Substitutions in a minibinder against a Parasphingorhabdus phage tail assembly protein

Target, a phage tail assembly protein from Parasphingorhabdus sp. (possibly one domain of it): MADTEYVLLHPVTVTFKNQQGEREESIDKVSIREPRGKDMRALNNVHGDIAMSMEMVERLTNLDRVFVDEMHAADLAGIGEIIEGFMVPGKLTG

Starting 64-residue binder: MSNWARLLVFFVYLRLKRKAGGNPDETIFLLEKEMRRAIRRYPDDDDLRRAFESILRRVREERQ

A model of the two together, with the target as the first chain:
């Protein structure tokens, strides 16, 4: 019953704007939960492998899309490796 | 082909592409190796096989 923690190689800072000005939010790590059937069902309306992978990263990290959009490709691959392990433990690593 | 198989194989592809340093010939070699392992381990999983074949076709076409 454990979320897996992944420390970003490239921390992400996002600027949010509103009527009062700008607010910056930064993350240097993410917590990744295991996927459920509803997460996979959510992909039915998502087209393209990249879009599907980004949607799953967004859902399993519970991050606002803007953080995922700004992530370094190396970190996306690292998160993807963790997600891979959740989906089929031993199926492709055996 | 199920979304589960497509998503899994796409993440495998990203991992293998990074391992290959972006080299398309090495990526294809590693993908073919992983596909053979998957077919041996899960011979009745047609969705998994099709997902590997689909991504291999795209990588080969992009190399051209």
């Amino acid at each position: 019953m454990a979320d897996t923690e992944y420390v970003l190689l490239h921390p992400v800072t996002v600027t949010f704007k509103n009527q009062q000005g700008e607010r910056e939010e930064s993350i240097d790590k993410v917590s990744i939960r295991e996927p459920r059937g509803k997460d996979m069902r959510a992909l039915n309306n998502v087209h393209g492998d990249i879009a599907m992978s980004m949607e799953m990263v967004e859902r399993l990290t519970n991050l606002d899309r803007v953080f995922v959009d700004e992530m370094h490709a190396a970190d996306l691959a690292g998160i993807g490796e963790i997600i891979e392990g959740f989906m089929v433990p031993g199926k492709l690593t055996g | 082909m199920s979304n589960w198989a497509r998503l899994l194989v796409f993440f495998v592809y990203l991992r293998l592409k990074r391992k290959a340093g972006g080299n398309p010939d090495e990526t294809i070699f590693l993908l073919e190796k992983e596909m053979r392992r998957a077919i041996r381990r899960y011979p009745d999983d047609d969705d998994l096989r099709r997902a590997f074949e689909s991504i291999l076709r795209r990588v080969r076409e992009e190399r051209q």

The binder's first helix lay across a helical patch of the target, with the hydrophobic M40, M52, M56, I83 and M87 flanked by the acidic D49, E81 and E84. Its other two helices and the loop between them reached the target's C-terminal tail, around K91 and L92, and also target D49.

Every structure and outcome here was computed, and no affinity was measured. Each candidate put two substitutions into the parent, meaning the best design up to that point. Substitutions always refer to the binder.

1. R18K and E34A. R18, in helix 1, rested against target A77, while E34, in helix 2, had no stable contact. The pair improved predicted binding and became the parent. K18 kept the A77 contact, and A34 grazed target L92. A small nonpolar side chain may suit that leucine better than a carboxylate, but the two effects could not be separated.

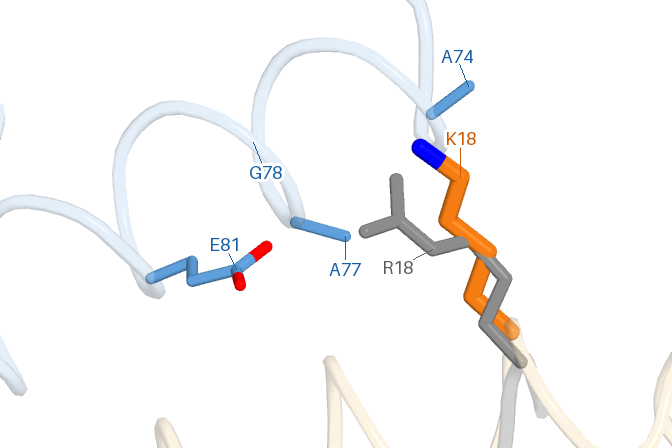
R18K near target A74, A77, G78 and E81, with the old side chain in gray, the new one in orange and target residues in blue. The close-ups each come from a single predicted structure, whose polar contacts are dashed; the description keeps to bonds found in a majority of the models.

2. W4Y and R37E. W4, early in helix 1, sat against target M40, M87 and V88, and R37, in helix 2, brushed target K91 and L92. Predicted affinity improved, and both were carried forward. Y4 lost V88 but kept both methionines and hydrogen-bonded to the M87 backbone. E37 packed against L92, as did binder R41, which also gained a hydrogen bond to the target G90 backbone. The new polar contacts may have helped, as may removing a positive charge near K91.

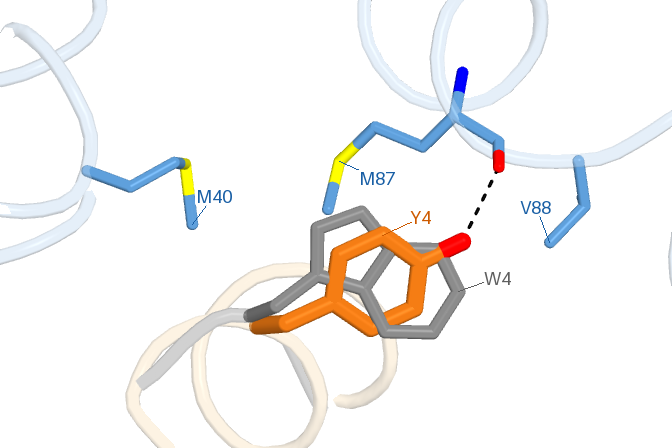
W4Y beside target M40, M87 and V88.

3. V12I and R58K. V12, midway along helix 1, touched target E84, and R58, in helix 3, formed a salt bridge with target D49. The models suggested this candidate may well bind about as tightly as the parent, which stayed in place. I12 additionally reached target L92, and K58 kept the salt bridge. Both substitutions preserved the side chain's character, which probably explains the tie.

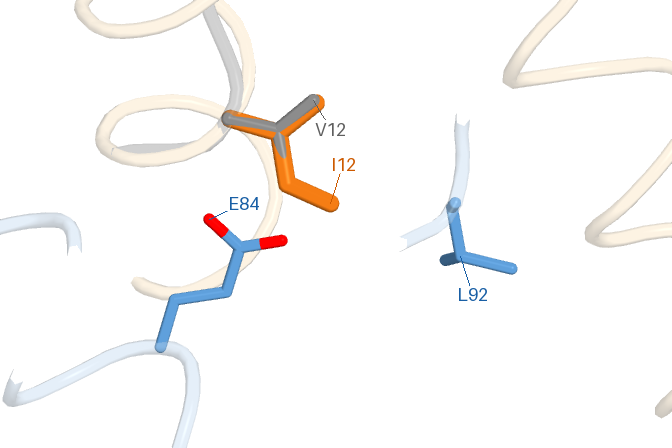
V12I beside target E84 and L92.

4. Y42L and R58K. Y42, in the loop after helix 2, lightly touched target V88 and P89, while R58 paired with target D49. This candidate was predicted to bind far less strongly than the parent and was dropped. It could not be placed reliably on the target. Since the same parent had tolerated R58K in candidate 3, Y42L was the likelier cause. The tyrosine's slight contacts hardly explained such a loss, though it might have supported the binder's own fold.

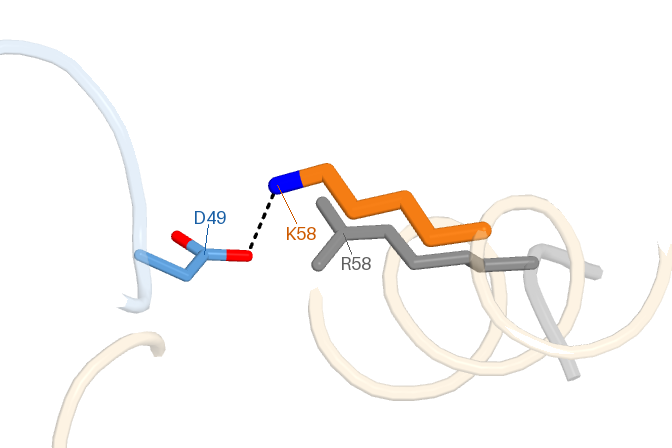
R58K beside target D49.

5. L16I and A34I. L16, in helix 1, made no lasting contact, and A34 lay against target L92. We'd expect weaker binding than the parent's here, so neither was kept. I16 still stayed clear of the target, while I34 touched both L92 and T93. The added contact did not explain the decline. One possibility is that isoleucine, being beta-branched, suited these helices less well than leucine and alanine.

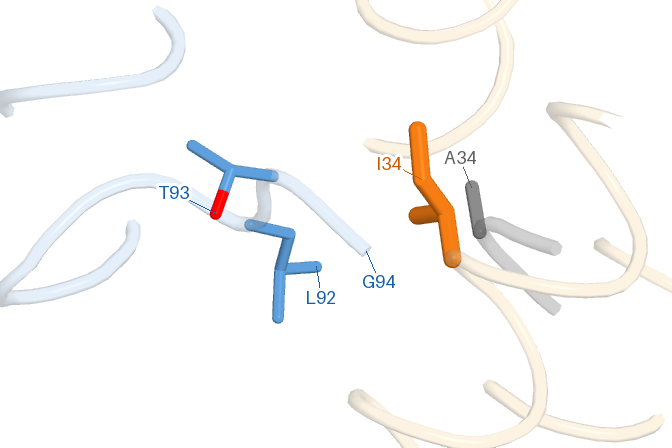
A34I near target L92, T93 and G94.

6. F11L and K18R. F11, in the middle of helix 1, contacted target S53, V57, G80 and I83, and K18 touched target A77. Together they improved modelled binding, giving a new parent. L11 contacted I83 and E84, the restored R18 stayed on A77, and binder A34 gained a backbone-to-backbone hydrogen bond with target T93. The smaller leucine may have let the helix settle better. Position 18 had now changed in both directions within favorable pairs, so neither lysine nor arginine was clearly preferred.

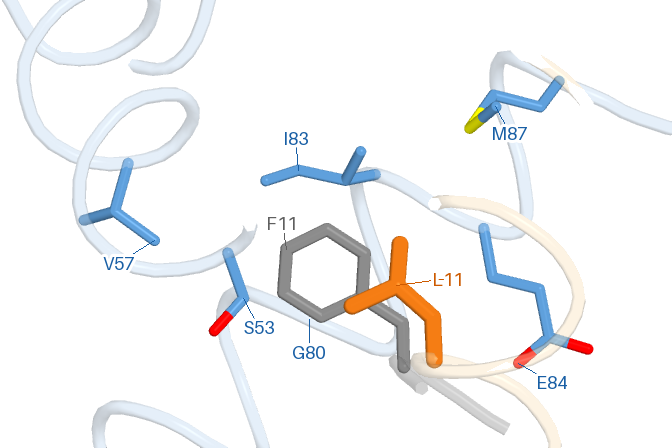
F11L among target S53, V57, G80, I83, E84 and M87.

7. F10R and R41V. F10, in helix 1, covered target D49, I50, M52 and S53. Binder R41, in helix 2, hydrogen-bonded to the backbone of target P89, G90 and K91 and leaned on L92. Predicted affinity was severely compromised, and the parent stood. No dependable binding mode emerged. Valine has no side-chain hydrogen bond donor, and arginine is a poor stand-in for a nonpolar ring, so either could have been responsible.

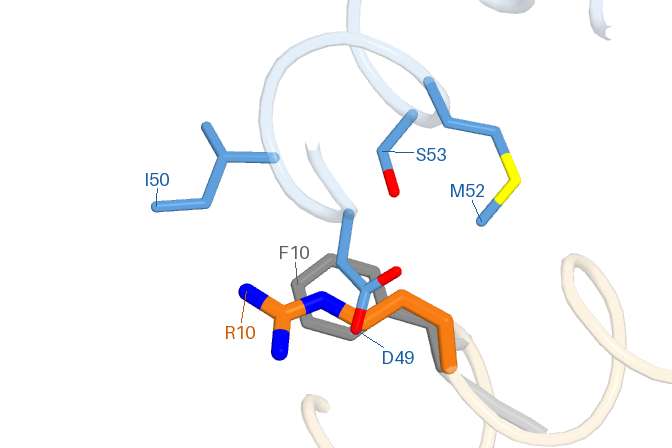
F10R near target D49, I50, M52 and S53.

8. L7K and R18N. L7, in helix 1, nestled among target M40, M52, M56 and M87, and R18 touched target A77. By prediction, this candidate may well bind far less tightly than the parent, and it was discarded. Its position on the target was uncertain. Burying a charged lysine among four methionines would be costly, which made L7K a plausible cause, although the shorter N18 may have contributed.

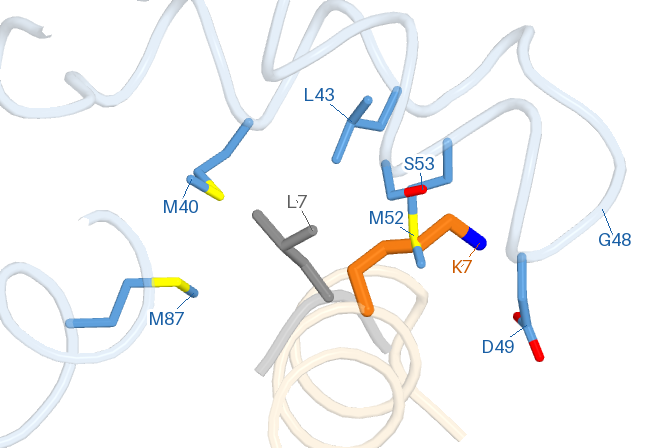
L7K overlaid on the parent's pose, with target M40, L43, G48, D49, M52, S53 and M87.

9. V12I and I55M. V12 touched target E84, while I55, in helix 3, had no consistent contact. This candidate was computed to bind more strongly than the parent and replaced it. I12 stayed against E84, and M55 just reached target D49. Binder Y4 picked up target M40 and L7 picked up target S53, though A34 lost its hydrogen bond to target T93. Helix 1 may have shifted into a better fit. V12I had been part of a tie earlier, which hinted at a role for I55M, but the parent had changed since then.

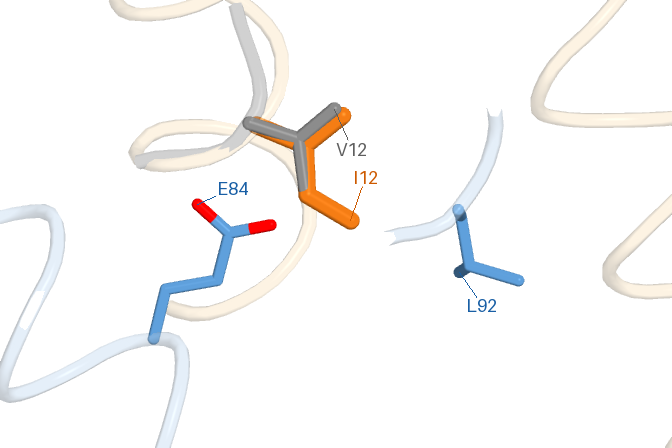
V12I with target E84 and L92.

10. R6Y and R18M. R6, in helix 1, lay along target M52, and R18 now had a salt bridge to target E81 as well as its A77 contact. We'd expect much weaker binding than the parent's, and both were dropped. The modelling gave no trustworthy complex. Methionine cannot form that salt bridge, and losing two positive charges probably suited this acid-edged site poorly.

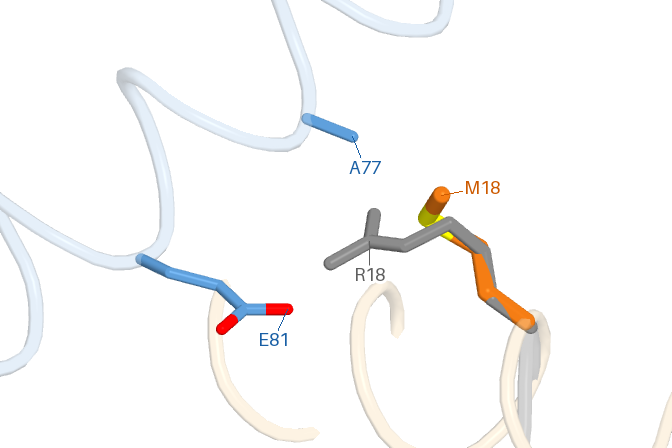
R18M overlaid on the parent's pose, with target A77 and E81.

11. K19E and R41K. K19, in helix 1, grazed target G94. Binder R41 hydrogen-bonded to the backbone of target P89 and K91 and packed against L92. The pair impaired predicted binding and was not kept. E19 had no regular contact, while K41 lost the hydrogen bonds and only skimmed L92. Binder K33 and A34 also lost contacts with the tail. Arginine's branched guanidinium may hold this backbone in a way lysine cannot, though the charge reversal at 19 could also have mattered.

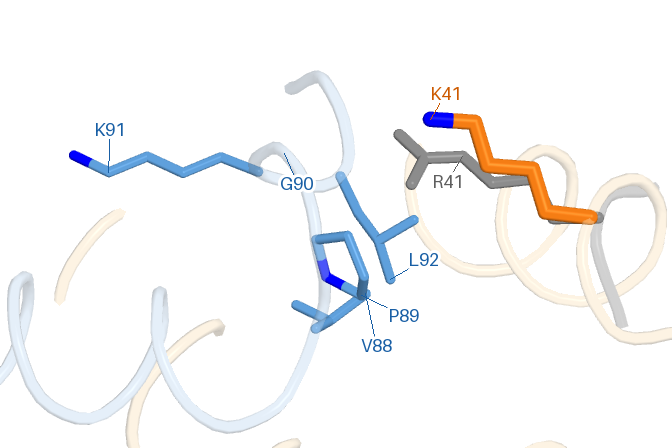
R41K along target V88, P89, G90, K91 and L92.

12. R6F and K33R. R6 rested on target M52, and K33, in helix 2, on target T93. Computed affinity was badly compromised, so the parent remained. F6 still touched M52, but R33 hardly reached T93. Binder N3 lost its hydrogen bonds to target N44 and the M40 backbone, bonding to the L43 backbone instead. As with R6Y, an aromatic ring at 6 accompanied a large decline, perhaps by displacing the start of the helix or removing charge near target D49.

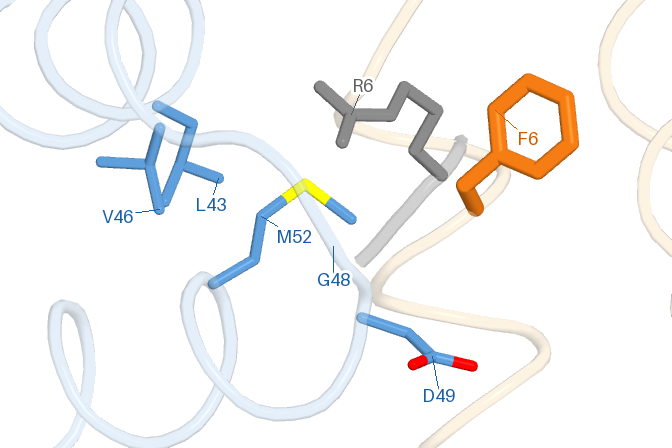
R6F near target L43, V46, G48, D49 and M52.

13. N3L and L7M. N3, at the start of helix 1, hydrogen-bonded to target N44 and the M40 backbone and touched L43. L7 sat among target L43, M52, S53, M56 and M87. The prediction was that this candidate may well bind much less tightly than the parent, and it was set aside. M7 kept all of leucine's partners, whereas L3 touched only M52. That pointed to the lost hydrogen bonds, although methionine's flexibility could have carried its own cost.

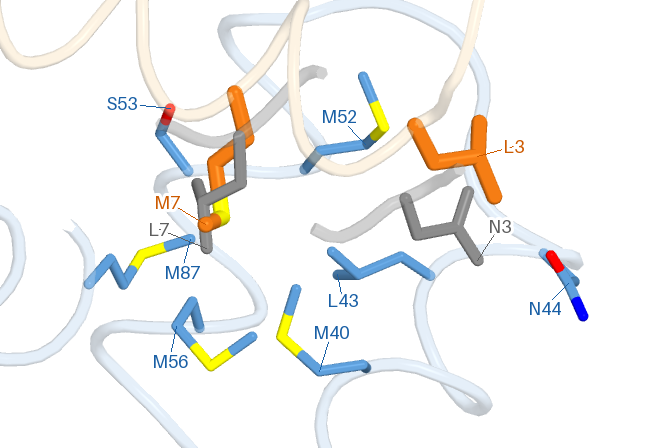
L7M and N3L with target M40, L43, N44, M52, S53, M56 and M87.

14. F10H and K33Q. F10 contacted target D49, I50 and S53, and K33 touched target T93. This candidate was modelled to bind less strongly than the parent and went no further. H10 hydrogen-bonded to the D49 backbone and touched M52, but left I50 and S53, while Q33 made only glancing contact with T93. The hydrogen bond may not have repaid the lost packing, consistent with the decline in the candidate carrying F10R.

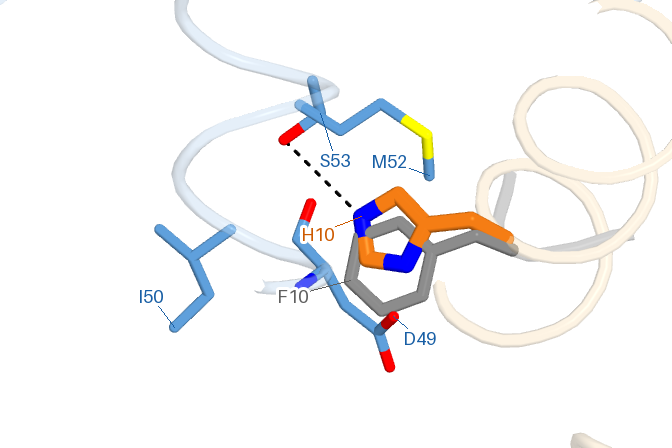
F10H beside target D49, I50, M52 and S53.

15. L7V and R15Q. L7 filled its methionine-rich pocket. R15, in helix 1, formed a salt bridge with target E84, hydrogen-bonded to the target L92 backbone, and touched target E81 and the like-charged K91. We'd expect far weaker binding than the parent's, and neither was retained. V7 no longer reached target L43 or M87. Q15 hydrogen-bonded to E84 and T93 but could form no salt bridge, and binder R18 lost its own with E81. An underfilled pocket and weaker charge pairing were both plausible causes.

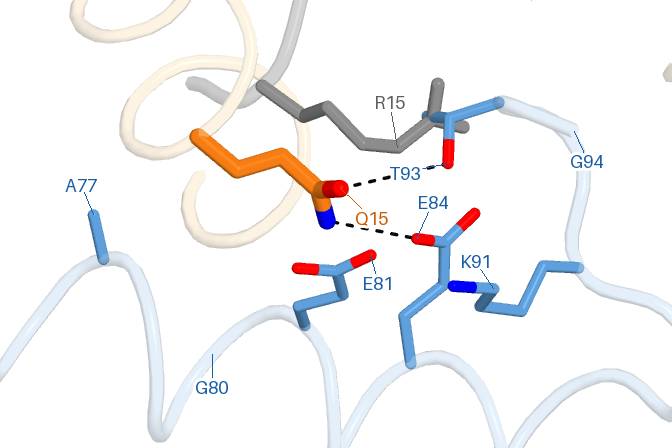
R15Q near target A77, G80, E81, E84, K91, T93 and G94.

16. I12N and R58Y. I12 lay against target E84, and R58 paired with target D49. The substitutions greatly impaired predicted binding, leaving the parent unchanged. No credible bound arrangement was found. Tyrosine removed the charge that both arginine and lysine had offered D49, and asparagine put a polar group where valine and isoleucine had been accepted. Either might account for the loss.

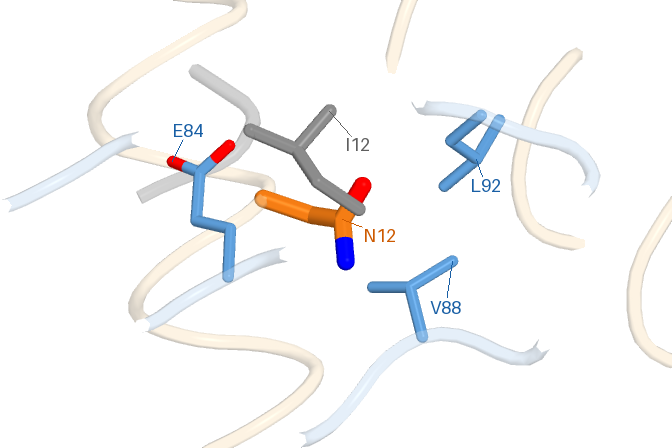
I12N near target E84, V88 and L92.

Candidate 9 was the best overall. It had a confidently modelled interface and was predicted to bind far better than the start, from which it differed by W4Y, F11L, V12I, E34A, R37E and I55M.

Final binder: MSNYARLLVFLIYLRLKRKAGGNPDETIFLLEKAMREAIRRYPDDDDLRRAFESMLRRVREERQ

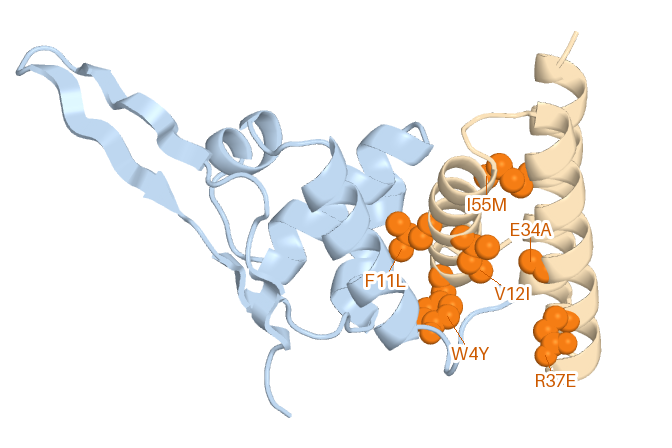
The final complex, with the target in pale blue, the binder in pale orange and side chains that differ from the start as orange spheres.

Because substitutions came in pairs, the preferences at single positions remain inferences. The predictions favored a nonpolar face on helix 1: leucine at 7 in the target's methionine pocket, phenylalanine at 10 over target I50, and aliphatic residues at 8, 11 and 12 along target I83, E84, M87 and V88. At the start of that helix, they favored N3 and Y4 for hydrogen bonds to target M40, N44 and M87.

Around this core, they favored positive charge, with R15 facing target E84, R18 facing E81, and arginine or lysine at 58 facing D49. The target's tail was best met by binder R41 bonding to its backbone, A34 and E37 against L92, and Y42 beside V88.

The changes to avoid, on these predictions, were a charged or shorter residue at 7, polar residues at 10 or 12, aromatics at 6, removal of the charges facing the target's acids, and replacement of binder N3, R41 or Y42.